# Binding a phosphopantetheine-binding protein from Kribbella flavida

This site on the Kribbella flavida phosphopantetheine-binding protein posed a problem of mixed chemistry. Exposed methionine, leucine and isoleucine side chains lay close to arginines, an aspartate and a serine, so a binder had to cover a greasy surface while accommodating its charged and polar neighbours.

Target sequence: MEHLQQTWPDAFEETVRSLLPAYPAQQPLPPDASFRSVGLDSLGIMTLVMRLQQRFAVRFPPAVVAIANFETPAAAWRTVSAALDDNS

Starting minibinder, 82 residues: SPSFSEEFYRLVREGRNEEAYRLLSRELEKLRERKRSARSRRGRRALLEQAREVADALKEAFGEDAGAYLYMSDLIDELENA

Modelled complex:
């Protein structure tokens, strides 16, 4: 299962979990569940956007900061990945 | 000392985007801490006022369709309905 679930690096997982202290450490982050369903509110999602920019040394254009792009862990990782591909 | 919104808007207008992002990041962290610790009507009112200031600054800088503004608008709704 681990190699089938290796959809994002540890750095991304650590950043998300830093905003979910009550989420069980033993439970996988569900890639397609809404962040709200795992306990992250709108302020938490905005904070996540800022922390991901810092952690991965990327900047998201304003148009990229959209609800759909950060709705789920998988969506947020795809957004970070796209920003990394655009940066040199 | 200038308010968050005055400083944020000034930095964006001057094209100092990295400084604006750092200021916003710090303000969001303050909001998270204030939200965690708010226990009184006065504290909740101050939290709402801060959230509205941030939302207004983001709307002014990036427009009402910007995702950052929309997230802050959702936060304000969450706080008012709690």
């Amino acid at each position: 299962m681990e190699h089938l679930q290796q959809t994002w690096p540890d750095a991304f997982e650590e950043t998300v979990r830093s905003l979910l202290p009550a989420y069980p450490a033993q439970q996988p982050l569900p890639p397609d569940a809404s962040f709200r369903s795992v306990g992250l509110d709108s302020l938490g999602i905005m904070t996540l956007v800022m922390r991901l920019q810092q952690r991965f040394a990327v900047r998201f254009p304003p148009a990229v900061v959209a609800i759909a792009n950060f709705e789920t862990p998988a969506a947020a990782w795809r957004t970070v990945s796209a920003a990394l591909d655009d940066n040199s | 000392s200038p308010s968050f919104s005055e400083e944020f808007y000034r930095l964006v207008r001057e094209g100092r985007n990295e400084e604006a992002y750092r200021l916003l990041s710090r303000e969001l962290e303050k909001l998270r801490e204030r939200k965690r610790s708010a226990r009184s009507r006065r504290g909740r009112r101050a939290l709402l006022e801060q959230a509205r200031e941030v939302a207004d600054a983001l709307k002014e800088a990036f427009g009402e369709d910007a995702g950052a503004y929309l997230y802050m608008s959702d936060l304000i709704d969450e706080l008012e309905n709690a």

All structures and changes in binding described here were predicted by computation, and none was measured.

The starting binder met the target mainly through helices 2 and 4, which lay against target L43, M46 and M50 and formed salt bridges with target R36, D41, R51 and R59. Each design was made from the best one so far, called the parent, and compared with it.

## 1. D74Y

Binder D74, on helix 4, only grazed target R36, S42 and I67. Carrying D74Y, the binder formed a predicted interaction far weaker than the parent's. The tyrosine rested on target I67, but binder Y71 lost its hydrogen bond to that residue's backbone. The ring may have disturbed its neighbour, and removing a negative charge near target R36 may have added to the cost.

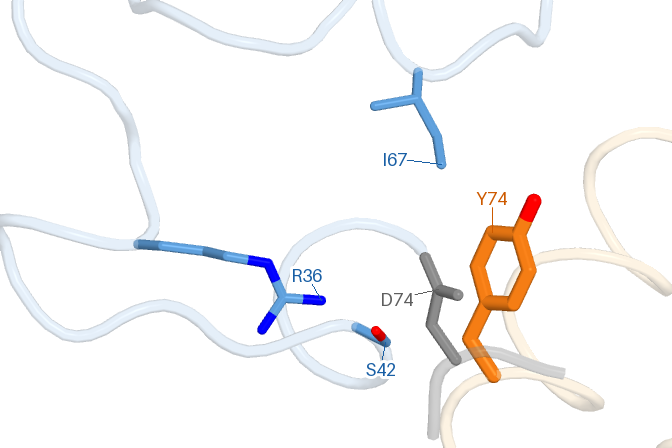
D74Y beside target R36, S42 and I67, with the old side chain in gray, the new one in orange and target residues in blue. Only one of the repeated predictions is pictured each time, with dashes for its possible hydrogen bonds; the text counts only contacts that most of the models share.

## 2. S25W

S25W replaced a small helix 2 residue that sat against target M50. It hurt predicted binding badly. The binder could no longer be placed reliably on the target, so there were no new contacts to inspect. The space beside that methionine was probably too tight for an indole ring.

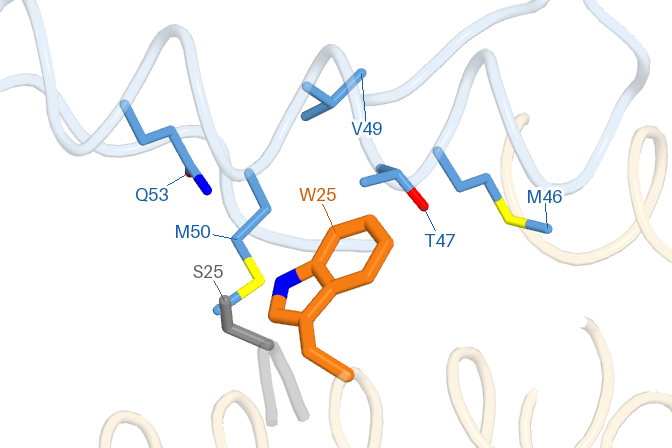
S25W with target M46, T47, V49, M50 and Q53.

## 3. Y71I

Binder Y71, on helix 4, lay against target I45, M46, A66 and I67 and hydrogen-bonded to the backbone of the last two. The computed call on Y71I: better, and this design became the parent.

Isoleucine contacted target S42, M46 and I67 without those hydrogen bonds. Elsewhere, binder K35 reached target L43, and binder E78 gained a hydrogen bond to the backbone of target S42. The smaller side chain may have let the binder settle more snugly around these residues.

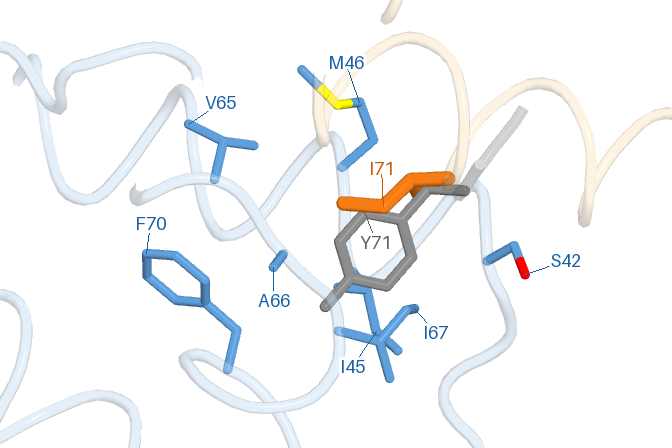
Y71I among target S42, I45, M46, A66 and I67.

## 4. E78D

Binder E78, on helix 4, formed a salt bridge with target R36 and hydrogen-bonded to the side chain and backbone of target S42, close to the like charge of target D41. For E78D, the model expected binding to fall. Aspartate kept the salt bridge but lost the bonds to the serine. Since the charge was unchanged, the shorter reach was the likely cause.

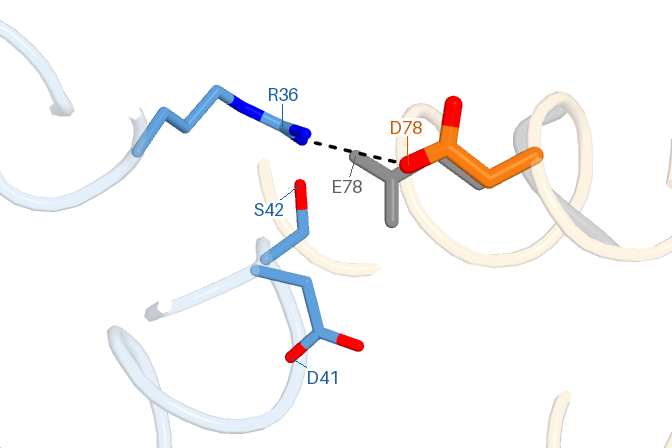
E78D with target R36, D41 and S42.

## 5. L75E+E78L

On helix 4, binder L75 touched target L43, while binder E78 bonded to target R36 and S42. The model suggested that L75E+E78L greatly hindered recognition of the target.

The new glutamate still touched target L43 and hydrogen-bonded to its backbone, but sat near the negative target D41. The new leucine merely brushed target R36 and S42. Binder M72 gained contact with target L43, whereas binder L28 and K35 lost target M50 and L43, respectively. Charge repulsion and lost polar bonds could both have contributed.

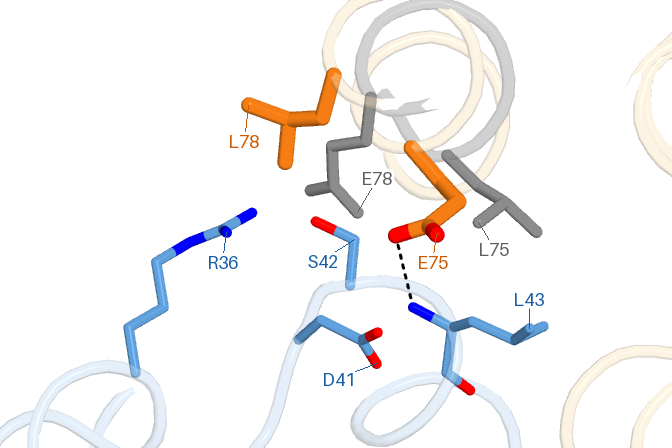
L75E+E78L with target R36, D41, S42 and L43.

## 6. K35H

Binder K35, on helix 2, paired with target D41 and leaned on target L43. By prediction, K35H rendered the binder far less potent at binding than the parent. No dependable arrangement of the complex emerged. Histidine is shorter than lysine and mostly uncharged at neutral pH, so it probably could not maintain the salt bridge.

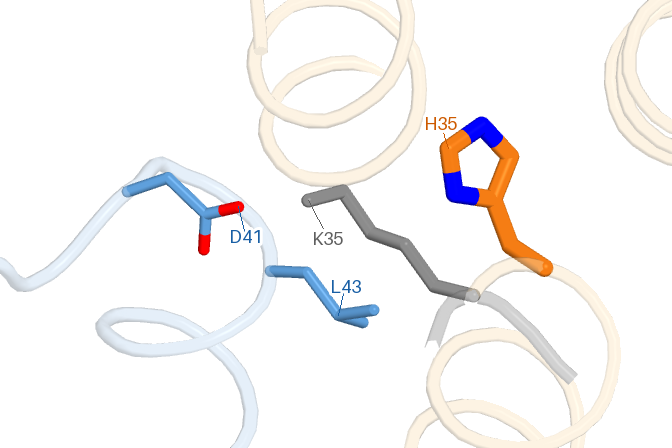
K35H, laid onto the parent's pose, with target D41 and L43.

## 7. Y21H+R32M

On helix 2, binder Y21 touched target M50, Q53 and R59 and hydrogen-bonded to the methionine's backbone. Binder R32 lay across target L19, L43 and T47, near the like charge of target R51. Carrying Y21H+R32M, the binder formed a stronger predicted interaction than the parent, and both mutations were kept.

Histidine retained the tyrosine's packing partners and hydrogen-bonded to target Q53 instead. Methionine covered target L43 and T47 without bringing a positive charge. Relief of repulsion was a plausible explanation, although neither mutation was tested alone.

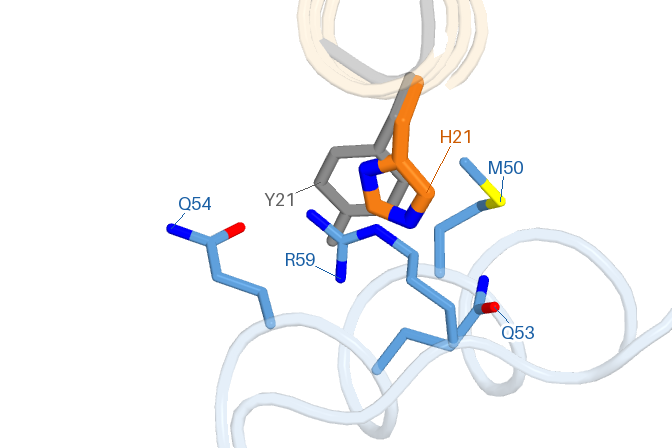
Y21H with target M50, Q53, Q54 and R59.

## 8. E29T

E29T changed the helix 2 glutamate that formed a salt bridge with target R51. It hurt modelled binding severely. Threonine still hydrogen-bonded to the arginine. Binder M32 and I71 picked up target L19 and V65, respectively, while binder K35 slipped off target L43. A neutral hydrogen bond appeared to be a poor substitute for the charge pair.

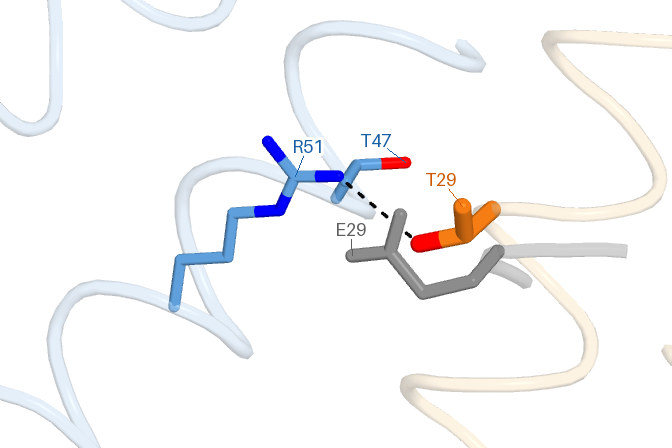
E29T with target T47 and R51.

## 9. M32Q+E78K

Binder M32 covered target L43 and T47, and binder E78 engaged target R36 and S42. The computed call on M32Q+E78K: worse.

Glutamine stayed on target L43 and hydrogen-bonded to target T47, while lysine put a positive charge beside target R36. Binder D74 took over a salt bridge to that arginine and a hydrogen bond to target S42, which may have cushioned the charge reversal. The loss could not be assigned to either mutation alone.

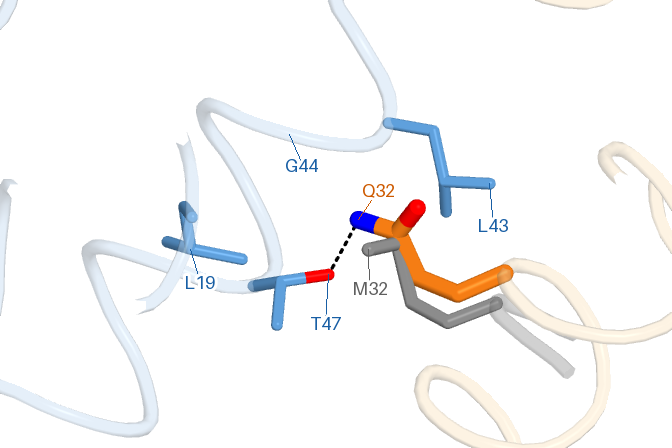
M32Q with target L19, L43, G44 and T47.

## 10. G67M

In the parent, binder G67 on helix 4 made only glancing contact with target P62 and V65. For G67M, the model expected binding to fall sharply. It gave no trustworthy placement of the binder. Glycine may have mattered for the room it left, allowing the helix to approach the target's loop.

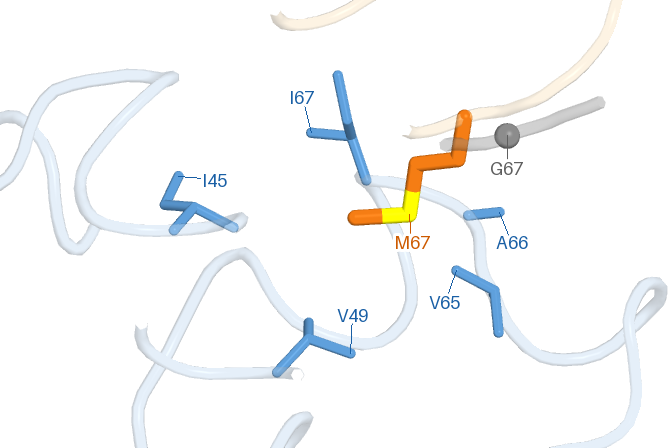
G67M with target I45, V49, V65, A66 and I67.

## 11. L24G

Binder L24, on helix 2, rested against target M50. The model suggested that L24G strongly hindered recognition, and the bound geometry was left uncertain. Glycine removes a hydrophobic side chain and also tends to destabilize helices, so both the interface and the binder's own fold may have suffered.

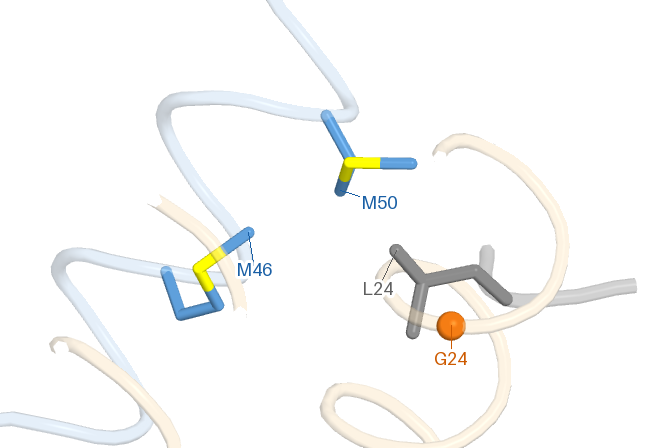
L24G, laid onto the parent's pose, with target M46 and M50.

## 12. L75F

Binder L75, on helix 4, touched only target L43. L75F was predicted to make the binder more potent at binding than the parent, and it was carried forward. Phenylalanine spread over target D41, S42 and L43, and binder M72 also reached that leucine. The broad ring probably covered more of this patch without introducing a charge next to the aspartate.

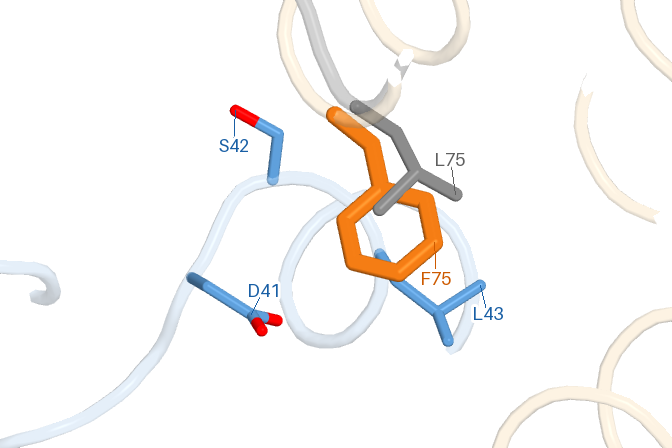
L75F with target D41, S42 and L43.

## 13. S3E

Binder S3 lay in a loop near the N-terminus and had no lasting contact with the target. Carrying S3E, the binder formed a predicted interaction that roughly matched the parent's, so the parent stayed. Glutamate found no partner on the target either, which likely explained the indifference.

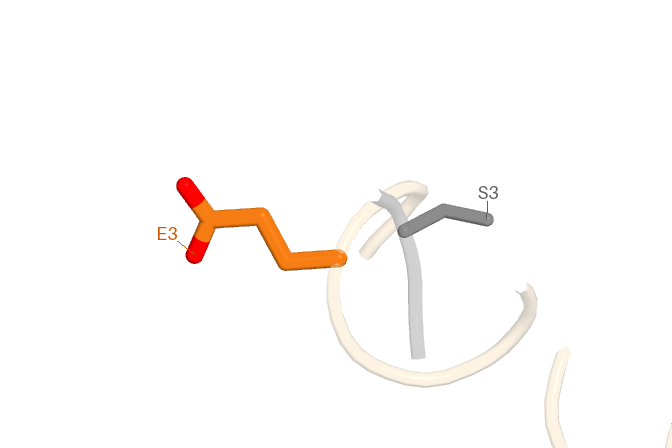
S3E, with no target residue near enough to draw.

## 14. L28I

L28I altered a helix 2 leucine that lay against target M46 and M50. It made little difference to predicted binding and was not kept. Isoleucine held both methionines and added target T47, while binder I71 gained target I67. Either isomer seemed to cover this surface adequately, and the extra contacts brought no evident benefit.

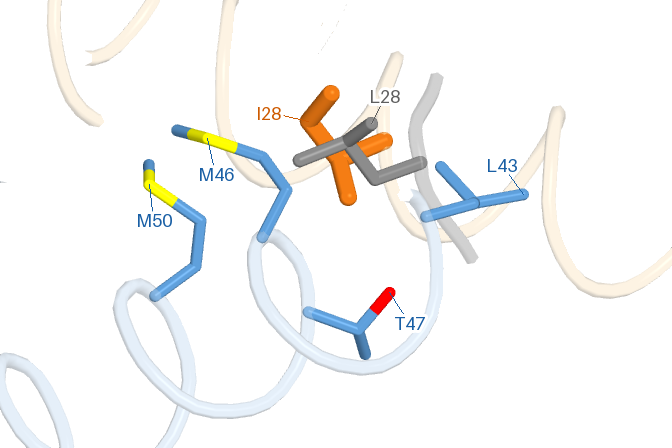
L28I with target L43, M46, T47 and M50.

## 15. R45E

Binder R45, on helix 3, made no consistent contact with the target. The computed call on R45E: no real difference, and the parent was retained. Glutamate also stayed out of the interface, although binder I71 again picked up target I67. The charge reversal was presumably too remote to matter.

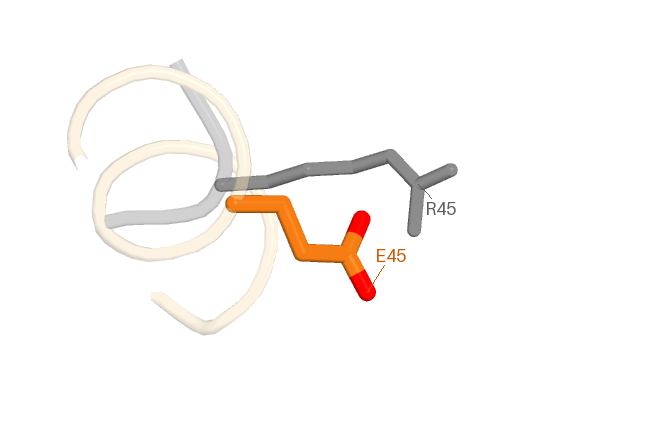
R45E, with no target residue close enough to show.

## 16. E29Q+I71Y

Binder E29 paired with target R51, and binder I71 sat on target S42 and M46. For E29Q+I71Y, the model expected binding to fall steeply.

Glutamine reduced the salt bridge to a hydrogen bond. Tyrosine contacted target I45, M46, V65, A66 and I67 and regained its backbone hydrogen bonds, but binder L28, M72 and F75 lost target M50, M46 and S42, respectively. Designs 3 and 8 suggested that both mutations could be costly, though their shares here were unknown.

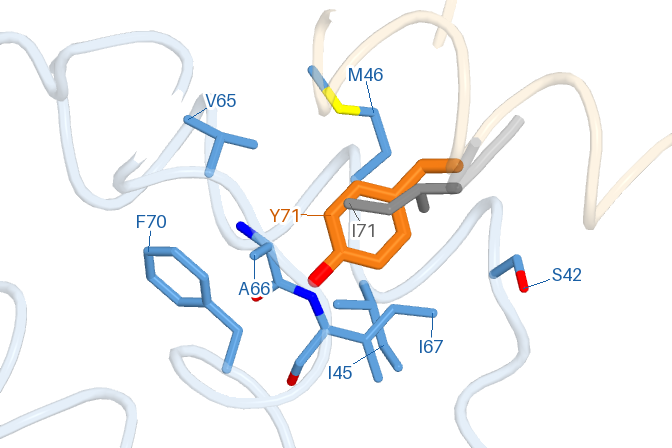
I71Y among target S42, I45, M46, V65, A66 and I67.

## 17. H21I

Binder H21 touched target M50, Q53 and R59 and hydrogen-bonded to the glutamine. The model suggested that H21I did not appreciably affect recognition, and histidine stayed. Isoleucine contacted only target R59, so the hydrogen bond appeared dispensable. This hinted, without proving it, that R32M had mattered more in design 7.

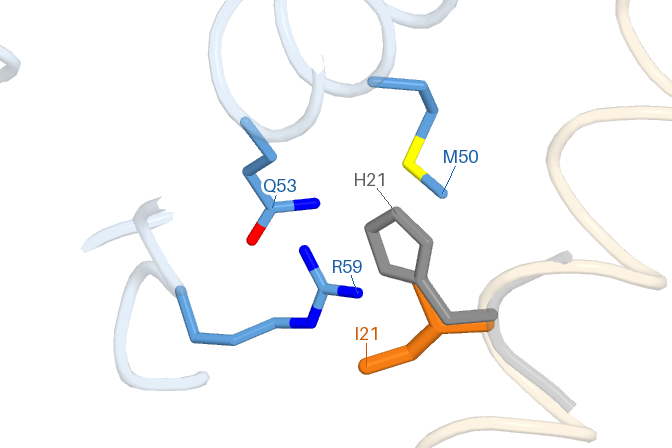
H21I with target M50, Q53 and R59.

## 18. L24M

Binder L24 still lay against target M50. By prediction, L24M left the binder about as potent at binding as the parent, and it was not adopted. Methionine kept the same contact. Taken with the glycine result, this suggested that the position needed a hydrophobic, helix-friendly side chain but tolerated some change in shape.

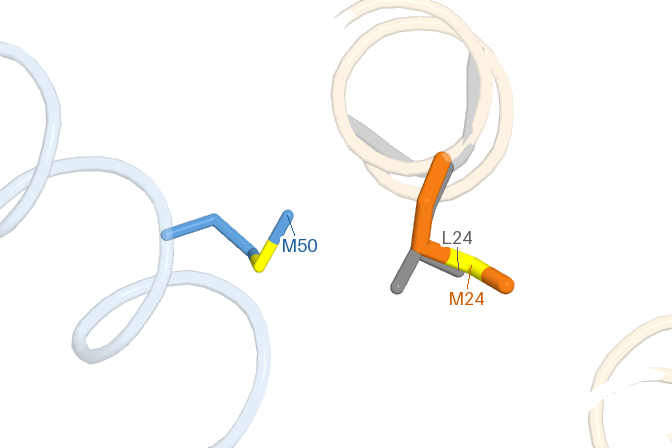
L24M with target M50.

## 19. A68F

Binder A68, on helix 4, set its methyl group against target M46. Carrying A68F, the binder formed a weaker predicted interaction than the parent. Phenylalanine reached target M46, V49, M50 and V65, but binder H21 no longer packed against target Q53. Despite its wider contacts, the ring may have wedged the neighbouring surfaces apart.

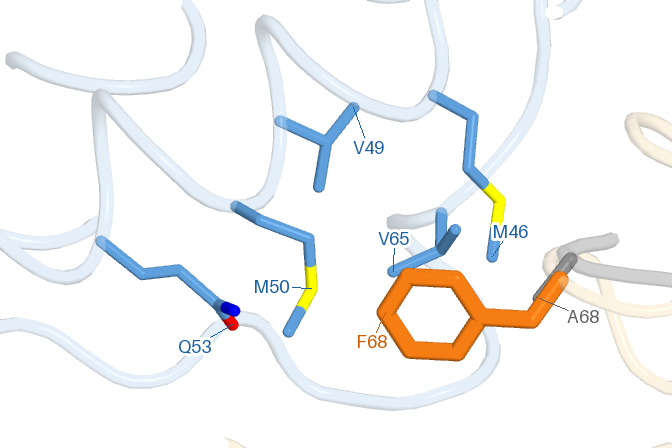
A68F with target M46, V49, M50, Q53 and V65.

## The best design

Design 12 was the best overall. It carried Y21H+R32M+Y71I+L75F, had a confidently modelled interface and was predicted to bind far better than the starting binder.

Final sequence: SPSFSEEFYRLVREGRNEEAHRLLSRELEKLMERKRSARSRRGRRALLEQAREVADALKEAFGEDAGAYLIMSDFIDELENA

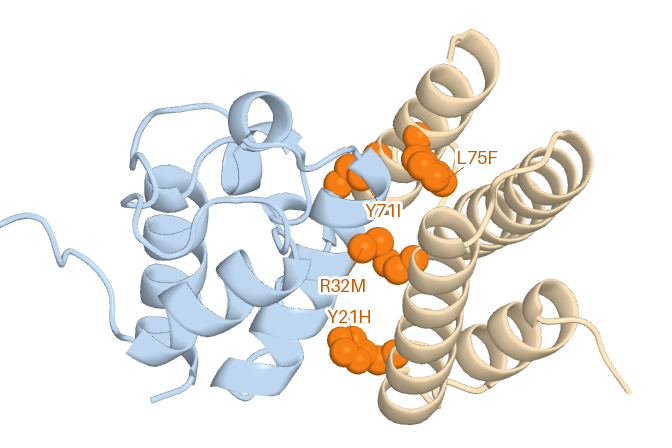
The final complex, with the target in pale blue, the binder in pale orange and the side chains changed from the start as orange spheres.

## What this target wanted from a binder

The predictions favored hydrophobic cover over target L43, M46 and M50, supplied by binder L24, L28, L31 and M32 on helix 2 and A68, I71, M72 and F75 on helix 4. Size had to suit each binder position: isoleucine beat tyrosine at 71, phenylalanine beat leucine at 75, and small residues were preferred at 25, 67 and 68. Similar hydrophobic residues were tolerated at 24 and 28, and position 21 accepted histidine or isoleucine.

Around that core, the predictions favored long, complementary charged side chains: binder E29 for target R51, binder K35 for target D41, and binder E78 for target R36 and the nearby S42. Binder E18 also paired with target R59 but was never varied.

The changes to avoid, by these predictions, were shortening or neutralizing the tested charged partners, stripping binder position 24 to glycine, and adding bulk at 25, 67, 68 or 74. Like charges beside target R36 or D41 also looked unfavorable, though they were introduced only in paired mutations. Extra contacts at one residue were a poor guide to predicted binding, especially when other residues lost theirs.